# Mutating a nanobody against the glyceraldehyde dehydrogenase medium chain

A loop proline, flanked by glycine and phenylalanine, marked the binding site on the medium chain (cutB) of glyceraldehyde dehydrogenase from Sulfolobus acidocaldarius. Every structure and effect on binding described here came from computation, not experiment.

Target: MYPPEFSYVRAESLQEALKFLEGNDNTRPLAGGQSLIPMLKLRVLSPDYILDINRLNELNYVKTSLNGVSIGALTRYHDILSNDIVKSKVPLMHHATRTIGDMQVRNMGTIGGAISNADPASDMPVVLTALNATIILSSASGSRSVKALDFFKGPFTTDTNKGELVTQIEVPVLDGYKTVYKKVVRRAGDYALASVALAIKLKGNEIEDIKLAYGGVHDKPFRAMEVEKNVIGKKLNDDLVKDIASKVSSQINPPSDHRGSSWYRREVVKVLTMKAFKEVA

Starting nanobody: QVQLVESGGGVVQPGRSLRLSCAASGFTFSDYHMGWYRQAPGKQRELVAWIYPSGGSTYYADSVKGRFTISRDNSKNTMYLQMNSLKPEDTAVYYCARGDWSLPDYFDYWGQGTQVTVSS

Predicted starting complex, target first:
């Protein structure tokens, strides 16, 4: 028998949570409904405390901001999916949220919980990386911001320092972009074997700007920045899309596991890329 | 048959260094993340470090951060743990492990272990 050895603590306010984190090392915050850190992850990570922050209703909101949308870290996927501001101003996030599991997963999962967990195959980190969203980290002594491209550091690893919580996500509004999110799963409700987030702005058939990110196929969400730069100004056509798919497939580092081999994930990425571009053409 | 064979353990004085090796066979080593666990007498097995297939991402337990370095050589199918500034509390059997994130345990195979003893 291998039981976890941790204490469970519930915070009633943000100030209380931040003070607890400042004073107590080796504490893992819990955000989301029934989504406790898997028992094996606890044995792998061995935290002394689980700090439940689910009662911090001040972190549950969606608001417009000067140049984007501000989302509180405890905002649930269900609320993101049904939110008119997200639907109209951040359709990429709306589309990705629609692909997340069943209704129970959407009702219990939070955006802050998902990005703090940073599973390489998770949907929301891929979206935020494509948009290069700003992540707000709060501590007892203040707050700081980190771009999504700098926030995800590896599997289950983020730029969060001791005593910090993710409290808000700020997402840019991409006027004039067409967006799509696609993923392949082994079983319905599973995390992706591979996923793609695409935002593209076209002038006629010419690529004016493009944001292209992948999940499940790298140690962290993979932003295809070299490919993006090289296709600006080119005509979008089938030959270009095949070239993009080939280049991305050569640049990713997918693992092998029981869900799928590294080779299979590379092939899935090619197919997903072609399908994503077909939808926006 | 997946085989993970640790070596490089021994007895050393506090403050000294050791380098552990894990020779892997029976699978495509470069496709899998790998990790080191340790188990001290009377204690539960704990994660020490892990490394992504490409070698680009690493993780360290707080108790070893800054002192230990995990690395891999995919051309030799070998993972390493460089252990500097060793302390008596680092005394344990060290295990090589192969990662599989599709499993609840995140690791599916372990080696037999190599003993590290840090004492005066």
């Amino acid at each position: 028998m291998y039981p976890p050895e941790f204490s469970y603590v519930r915070a009633e306010s943000l100030q209380e949570a931040l003070k607890f984190l400042e004073g107590n090392d080796n504490t893992r915050p819990l955000a989301g409904g029934q989504s406790l850190i898997p028992m094996l992850k606890l044995r792998v990570l061995s935290p002394d405390y689980i700090l439940d922050i689910n009662r911090l209703n001040e972190l549950n909101y969606v608001k417009t901001s000067l140049n984007g949308v501000s989302i509180g870290a405890l905002t649930r996927y269900h609320d993101i999916l049904s939110n008119d501001i997200v639907k109209s101003k951040v359709p990429l996030m709306h589309h990705a949220t629609r692909t997340i599991g069943d209704m129970q997963v959407r009702n219990m999962g939070t955006i802050g919980g998902a990005i703090s967990n940073a599973d390489p195959a998770s949907d929301m980190p891929v979206v935020l990386t494509a948009l290069n969203a700003t992540i707000i980290l709060s501590s007892a002594s203040g707050s700081r911001s980190v771009k999504a491209l700098d926030f995800f550091k590896g599997p289950f690893t983020t730029d969060t320092n001791k005593g910090e919580l993710v409290t808000q996500i700020e997402v840019p509004v991409l006027d004039g972009y067409k967006t799509v999110y696609k993923k392949v799963v082994r079983r319905a409700g599973d995390y992706a074997l591979a996923s793609v987030a695409l935002a593209i702005k076209l002038k006629g058939n010419e690529i004016e700007d493009i944001k292209l990110a992948y999940g499940g196929v790298h140690d962290k969400p993979f932003r295809a920045m070299e490919v993006e730069k090289n296709v600006i100004g080119k005509k979008l056509n089938d030959d270009l899309v095949k070239d993009i798919a080939s280049k991305v497939s050569s640049q990713i580092n997918p693992p092998s596991d029981h869900r799928g081999s590294s080779w299979y994930r590379r092939e899935v990425v090619k197919v997903l890329t072609m399908k994503a571009f077909k939808e926006v053409a | 048959q997946v085989q993970l064979v640790e070596s490089g353990g021994g007895v050393v004085q506090p403050g000294r260094s050791l380098r552990l090796s894990c020779a892997a066979s029976g699978f495509t080593f470069s496709d899998y993340h790998m990790g080191w666990y340790r188990q001290a007498p009377g204690k539960q097995r704990e994660l020490v470090a892990w490394i992504y297939p490409s070698g680009g991402s690493t993780y360290y337990a707080d108790s070893v951060k800054g002192r230990f370095t995990i690395s891999r050589d995919n051309s030799k199918n070998t993972m390493y743990l460089q252990m500097n500034s060793l302390k008596p509390e680092d005394t344990a059997v060290y295990y090589c492990a192969r990662g599989d994130w599709s499993l609840p345990d995140y690791f599916d195979y372990w080696g037999q272990g190599t003993q590290v003893t840090v004492s005066s």

Numbering is sequential along each chain and follows no antibody scheme. In the starting model, binder W50, Y52 and W101 surrounded that proline, target P155. Each design was made from the incumbent, the best design up to that point.

## H33Y, Y59W and W101L

Binder H33 in CDR1 had no steady partner, Y59 in CDR2 grazed target L45, and W101 in CDR3 lay against target P155 and F156. With H33Y, Y59W and W101L, the binder was expected to bind about as tightly, so the incumbent stayed.

Y33 reached target P155 and P255, W59 met L40, and L101 kept the tryptophan's partners. These gains may have been offset as binder L47 left target V44 and binder Y52 left P155.

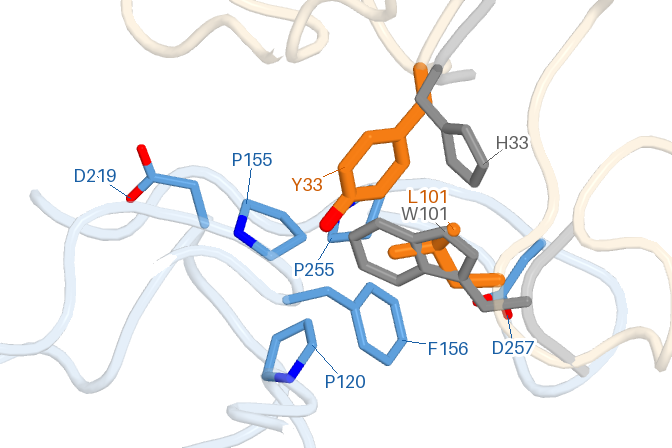
W101L and H33Y near target P155, F156 and P255, with old side chains gray, new ones orange and target residues blue. Dashes in these pictures mark polar contacts in a single prediction; the text goes by what most predictions agree on, which may be fewer bonds.

## H33Y and L103Y

H33Y was paired with L103Y, which replaced a CDR3 leucine resting on target H258. For this variant, the modelled interface bound much as before, and neither mutation was kept.

Y33 touched target P155, while Y103 stayed on H258, suggesting that the ring offered little beyond what leucine supplied.

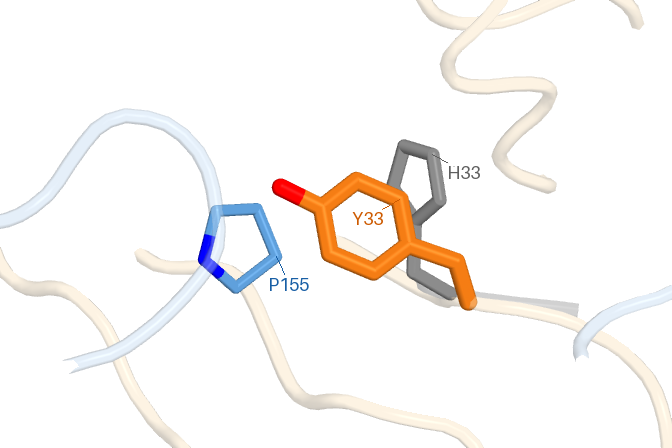
H33Y beside target P155.

## L103S and D105M

Binder L103 leaned on target H258, and D105 only brushed target R43. It seemed that L103S with D105M left predicted affinity lower, and the pair was dropped.

S103 hydrogen-bonded to target D119 and touched Y191, while M105 settled on F156. Binder W101 moved from F156 toward target P255, D257 and R259. This CDR3 rearrangement probably cost more than it gained.

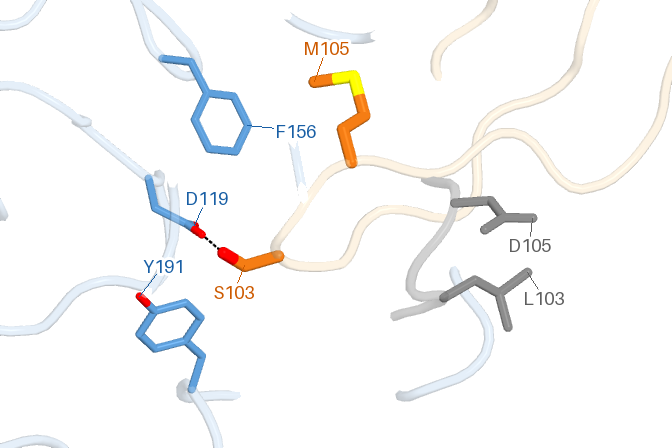
D105M and L103S near target D119, F156 and Y191, with the old binder laid onto the new pose.

## H33Y

The binder's unengaged H33 was next replaced alone. Predicted affinity for the H33Y variant stayed about the same, and the starting design remained the incumbent.

Y33 found no lasting partner here, which may explain the indifference, although binder Y106 picked up target R43.

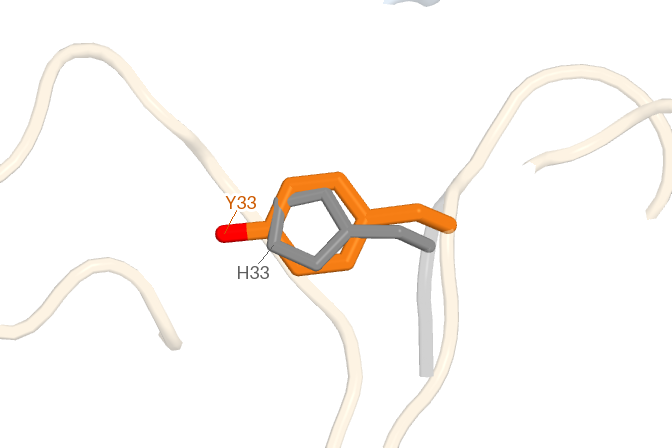
H33Y, with no target residue close enough to draw.

## H33Y, D105S and Y106F

H33Y was joined by D105S and Y106F in CDR3, where D105 had skimmed target R43 and Y106 had rested on K41. Placed in the incumbent, the three appeared favorable to modelled binding and were carried forward.

Y33 contacted target P155 and P255, S105 grazed L42, and F106 nestled against V44 and F156. Losing the hydroxyl plausibly suited the ring to this nonpolar patch. H33Y alone had changed little, but the design did not separate the three contributions.

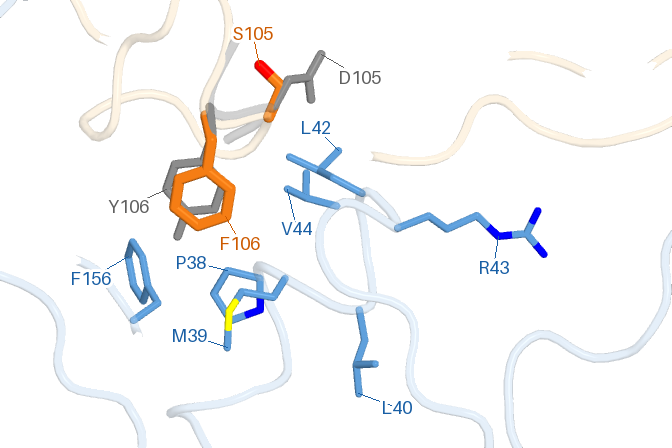
Y106F and D105S near target L42, R43, V44 and F156.

## S54K, W101F, L103K, S105D and F106W

In the incumbent, CDR2 residue S54 hydrogen-bonded to target N253. In CDR3, W101 touched target P120 and F156, L103 met H258, S105 grazed L42, and F106 lay on V44 and F156. With S54K, W101F, L103K, S105D and F106W, the binder was expected to bind more tightly, and it became the incumbent.

F101 sat on target P155 and F156, W106 spanned K41, L45 and F156, and K103 retained H258. The restored D105 skimmed target L40 and V44, while K54 lay near the like-charged R266. Binder L47, P53 and S57 gained backbone hydrogen bonds. Better aromatic fit may have outweighed the repulsion, though no single mutation could be credited.

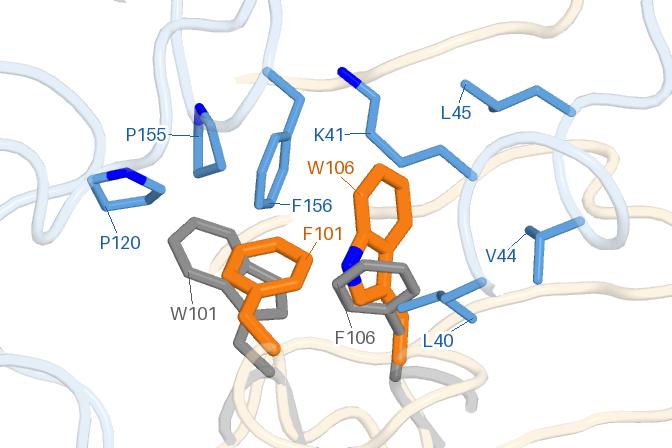
W101F and F106W among target K41, L45, P155 and F156.

## D31S, P53Y and W106Y

CDR1 residue D31 paired its backbone with target S256 and touched S262. CDR2 residue P53 bonded to target N253 and rested on P255, while W106 covered K41, L45 and F156. For the D31S, P53Y and W106Y variant, the modelled interface bound far worse, and the incumbent stood.

S31 kept the backbone bond, Y53 engaged target N253 through P255, and Y106 met M39 and F156. The binder shifted, gaining framework contacts but losing backbone bonds to target V44 and D219. Replacing a compact proline with tyrosine may have forced the shift, although either companion could have contributed.

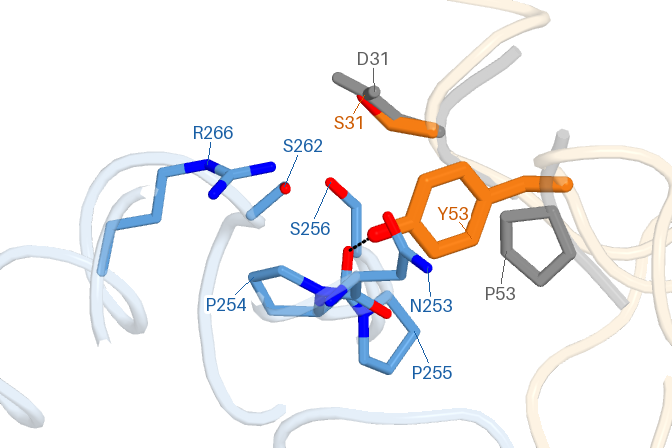
P53Y and D31S beside target N253, P254, P255 and S256.

## S102T

CDR3 residue S102 hydrogen-bonded to target H258 and touched R259. It seemed that S102T left predicted affinity roughly where it was, so serine stayed.

T102 kept R259 but lost the hydrogen bond. Changes elsewhere, including a new salt bridge from binder D62 to target K162, may have balanced the loss.

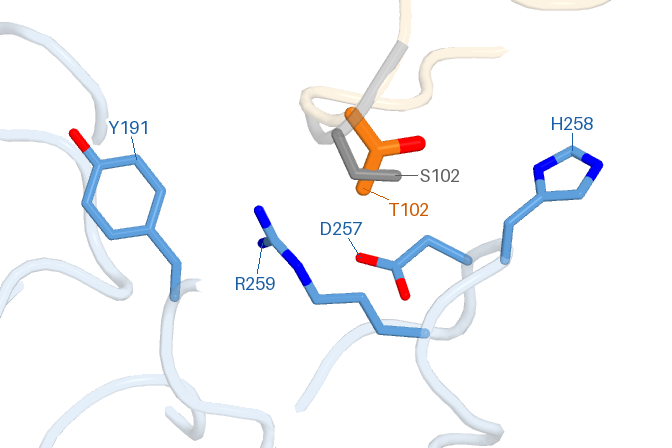
S102T near target H258 and R259.

## K54R

Binder K54 sat near the positive charge of target R266 without a bonding partner. Predicted affinity for the K54R variant went up, making it the incumbent.

R54 lay against target N253 and hydrogen-bonded to N253, S262 and the P254 backbone. R266 remained close, so the gain probably came from the guanidinium group's ability to donate several hydrogen bonds over a wider span.

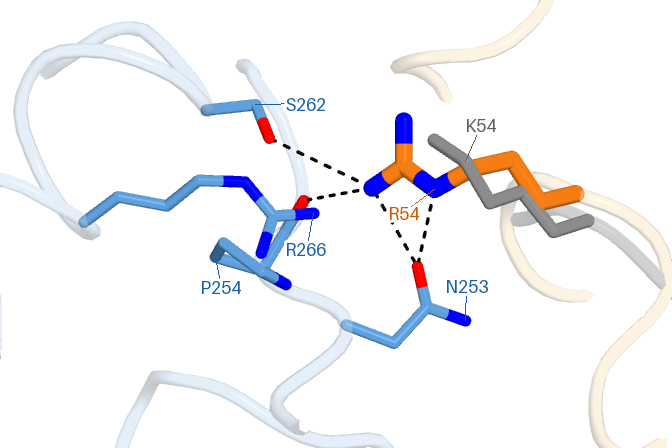
K54R among target N253, P254, S262 and R266.

## K103F

Binder K103 rested on target H258. Placed in the incumbent, K103F appeared slightly unfavorable to computed binding and was not kept.

F103 touched the same histidine, so the contacts did not explain the difference.

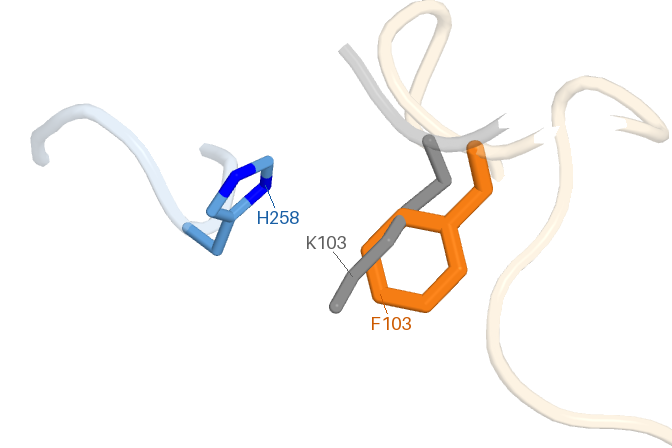
K103F against target H258.

## W50L and P104Q

CDR2 residue W50 pressed on target P155, and CDR3 residue P104 on target L40. With W50L and P104Q, the binder was expected to bind less tightly, and both were discarded.

L50 had no stable contact, and Q104 scarcely reached target K41. The pose moved, and binder Y52 lost P155 along with its bonds to the D219 and N253 backbones. Leucine may have been too small, or the loop too loose without proline.

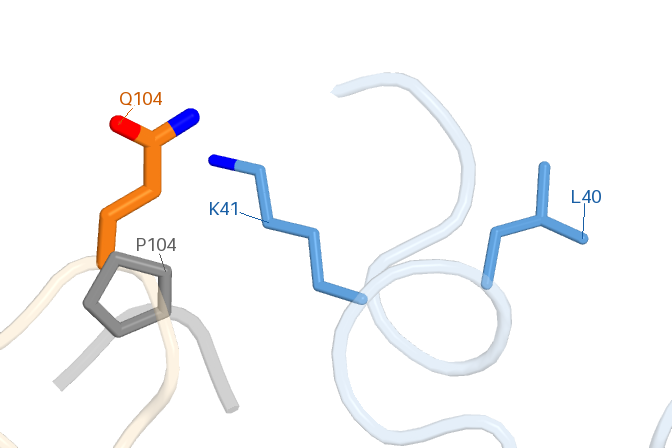
P104Q near target L40 and K41.

## D31K

Binder D31 held target S256 through its backbone and leaned on S262. For the D31K variant, the modelled interface bound far worse, and aspartate stayed.

No reliable pose emerged, so new contacts could not be assigned. The reversed charge or greater length might have been responsible, but the cause remained uncertain.

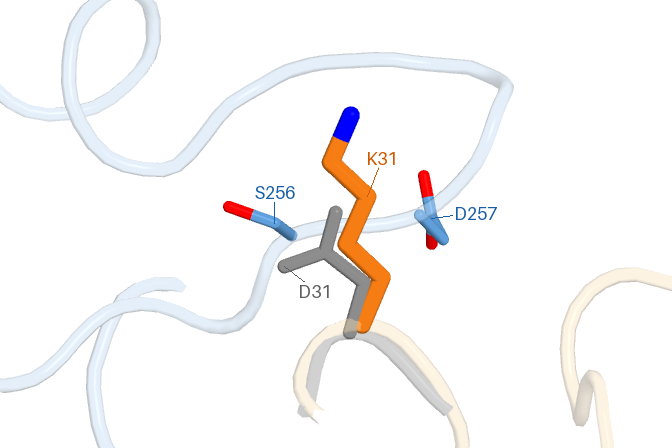
D31K near target S256 and D257, with the old binder laid onto the new pose.

## R54K, G55S and K103L

Binder R54 bonded to target N253, P254 and S262, neighboring G55 had no steady partner, and K103 touched target H258. It seemed that R54K, G55S and K103L left predicted affinity lower, and the incumbent held.

K54 still touched N253 but made none of arginine's hydrogen bonds. S55 bonded to target D219 as binder S57 lost its backbone bond there, and L103 kept H258. Given the earlier K54R result, losing arginine likely explained part of the decline.

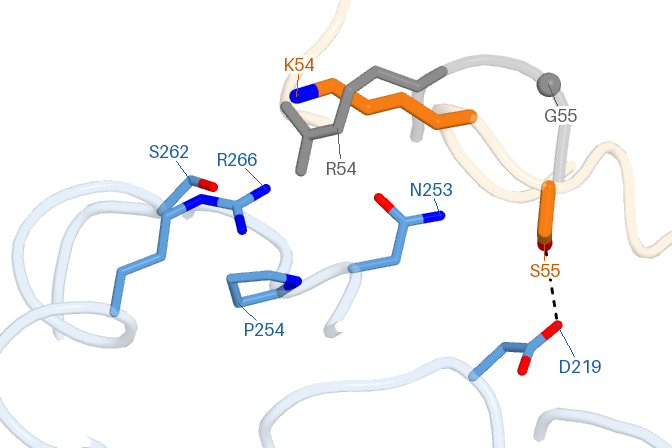
R54K and G55S near target D219, N253, P254 and S262.

## D31E and K103L

Binder D31 contacted target S256 and S262, while K103 lay on target H258. Predicted affinity for the D31E and K103L variant went down slightly, and neither was adopted.

E31 retained its partners and added a hydrogen bond to S256, and L103 stayed on H258. Binder W106 lost target K41, but the contacts offered no clear explanation.

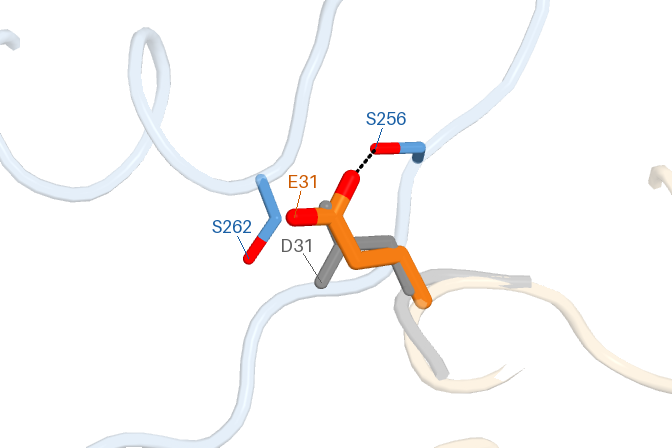
D31E beside target S256 and S262.

## H33Y, S54R, W101F, L103K and Y106W together

The best design overall was the incumbent established by K54R. It carried these five mutations relative to the start and was predicted to bind far better, with a confidently modelled interface.

Final nanobody: QVQLVESGGGVVQPGRSLRLSCAASGFTFSDYYMGWYRQAPGKQRELVAWIYPRGGSTYYADSVKGRFTISRDNSKNTMYLQMNSLKPEDTAVYYCARGDFSKPDWFDYWGQGTQVTVSS

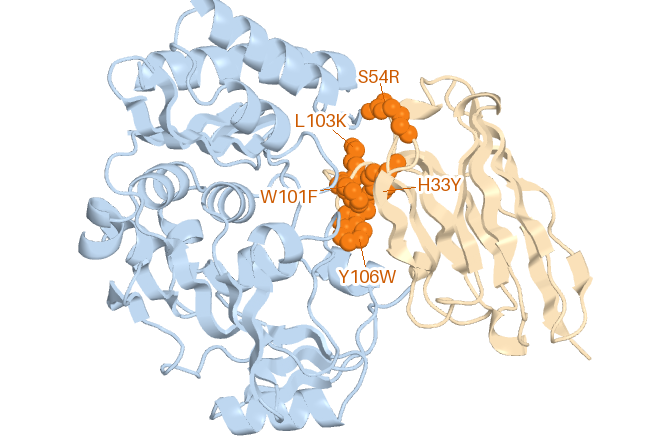
The final complex, with the target pale blue, the binder pale orange and side chains that differ from the start as orange spheres.

The predictions favored aromatic binder residues at 50, 52 and 101 around target P155, and a large ring at 106 across target K41, V44, L45 and F156, although these preferences were never isolated. The clearest single gain was arginine over lysine at binder position 54, bonding to target N253, P254 and S262. Binder Y52 and S57 supplied hydrogen bonds around target D219. Aspartate was preferred at 31 beside target S256, and lysine narrowly at 103 on target H258.

The predictions argued most directly against lysine at 31. Combinations that shrank binder W50 or replaced P53 or P104 also shifted the pose and fared worse, suggesting that extra contacts were worth little when they displaced the existing backbone hydrogen bonds.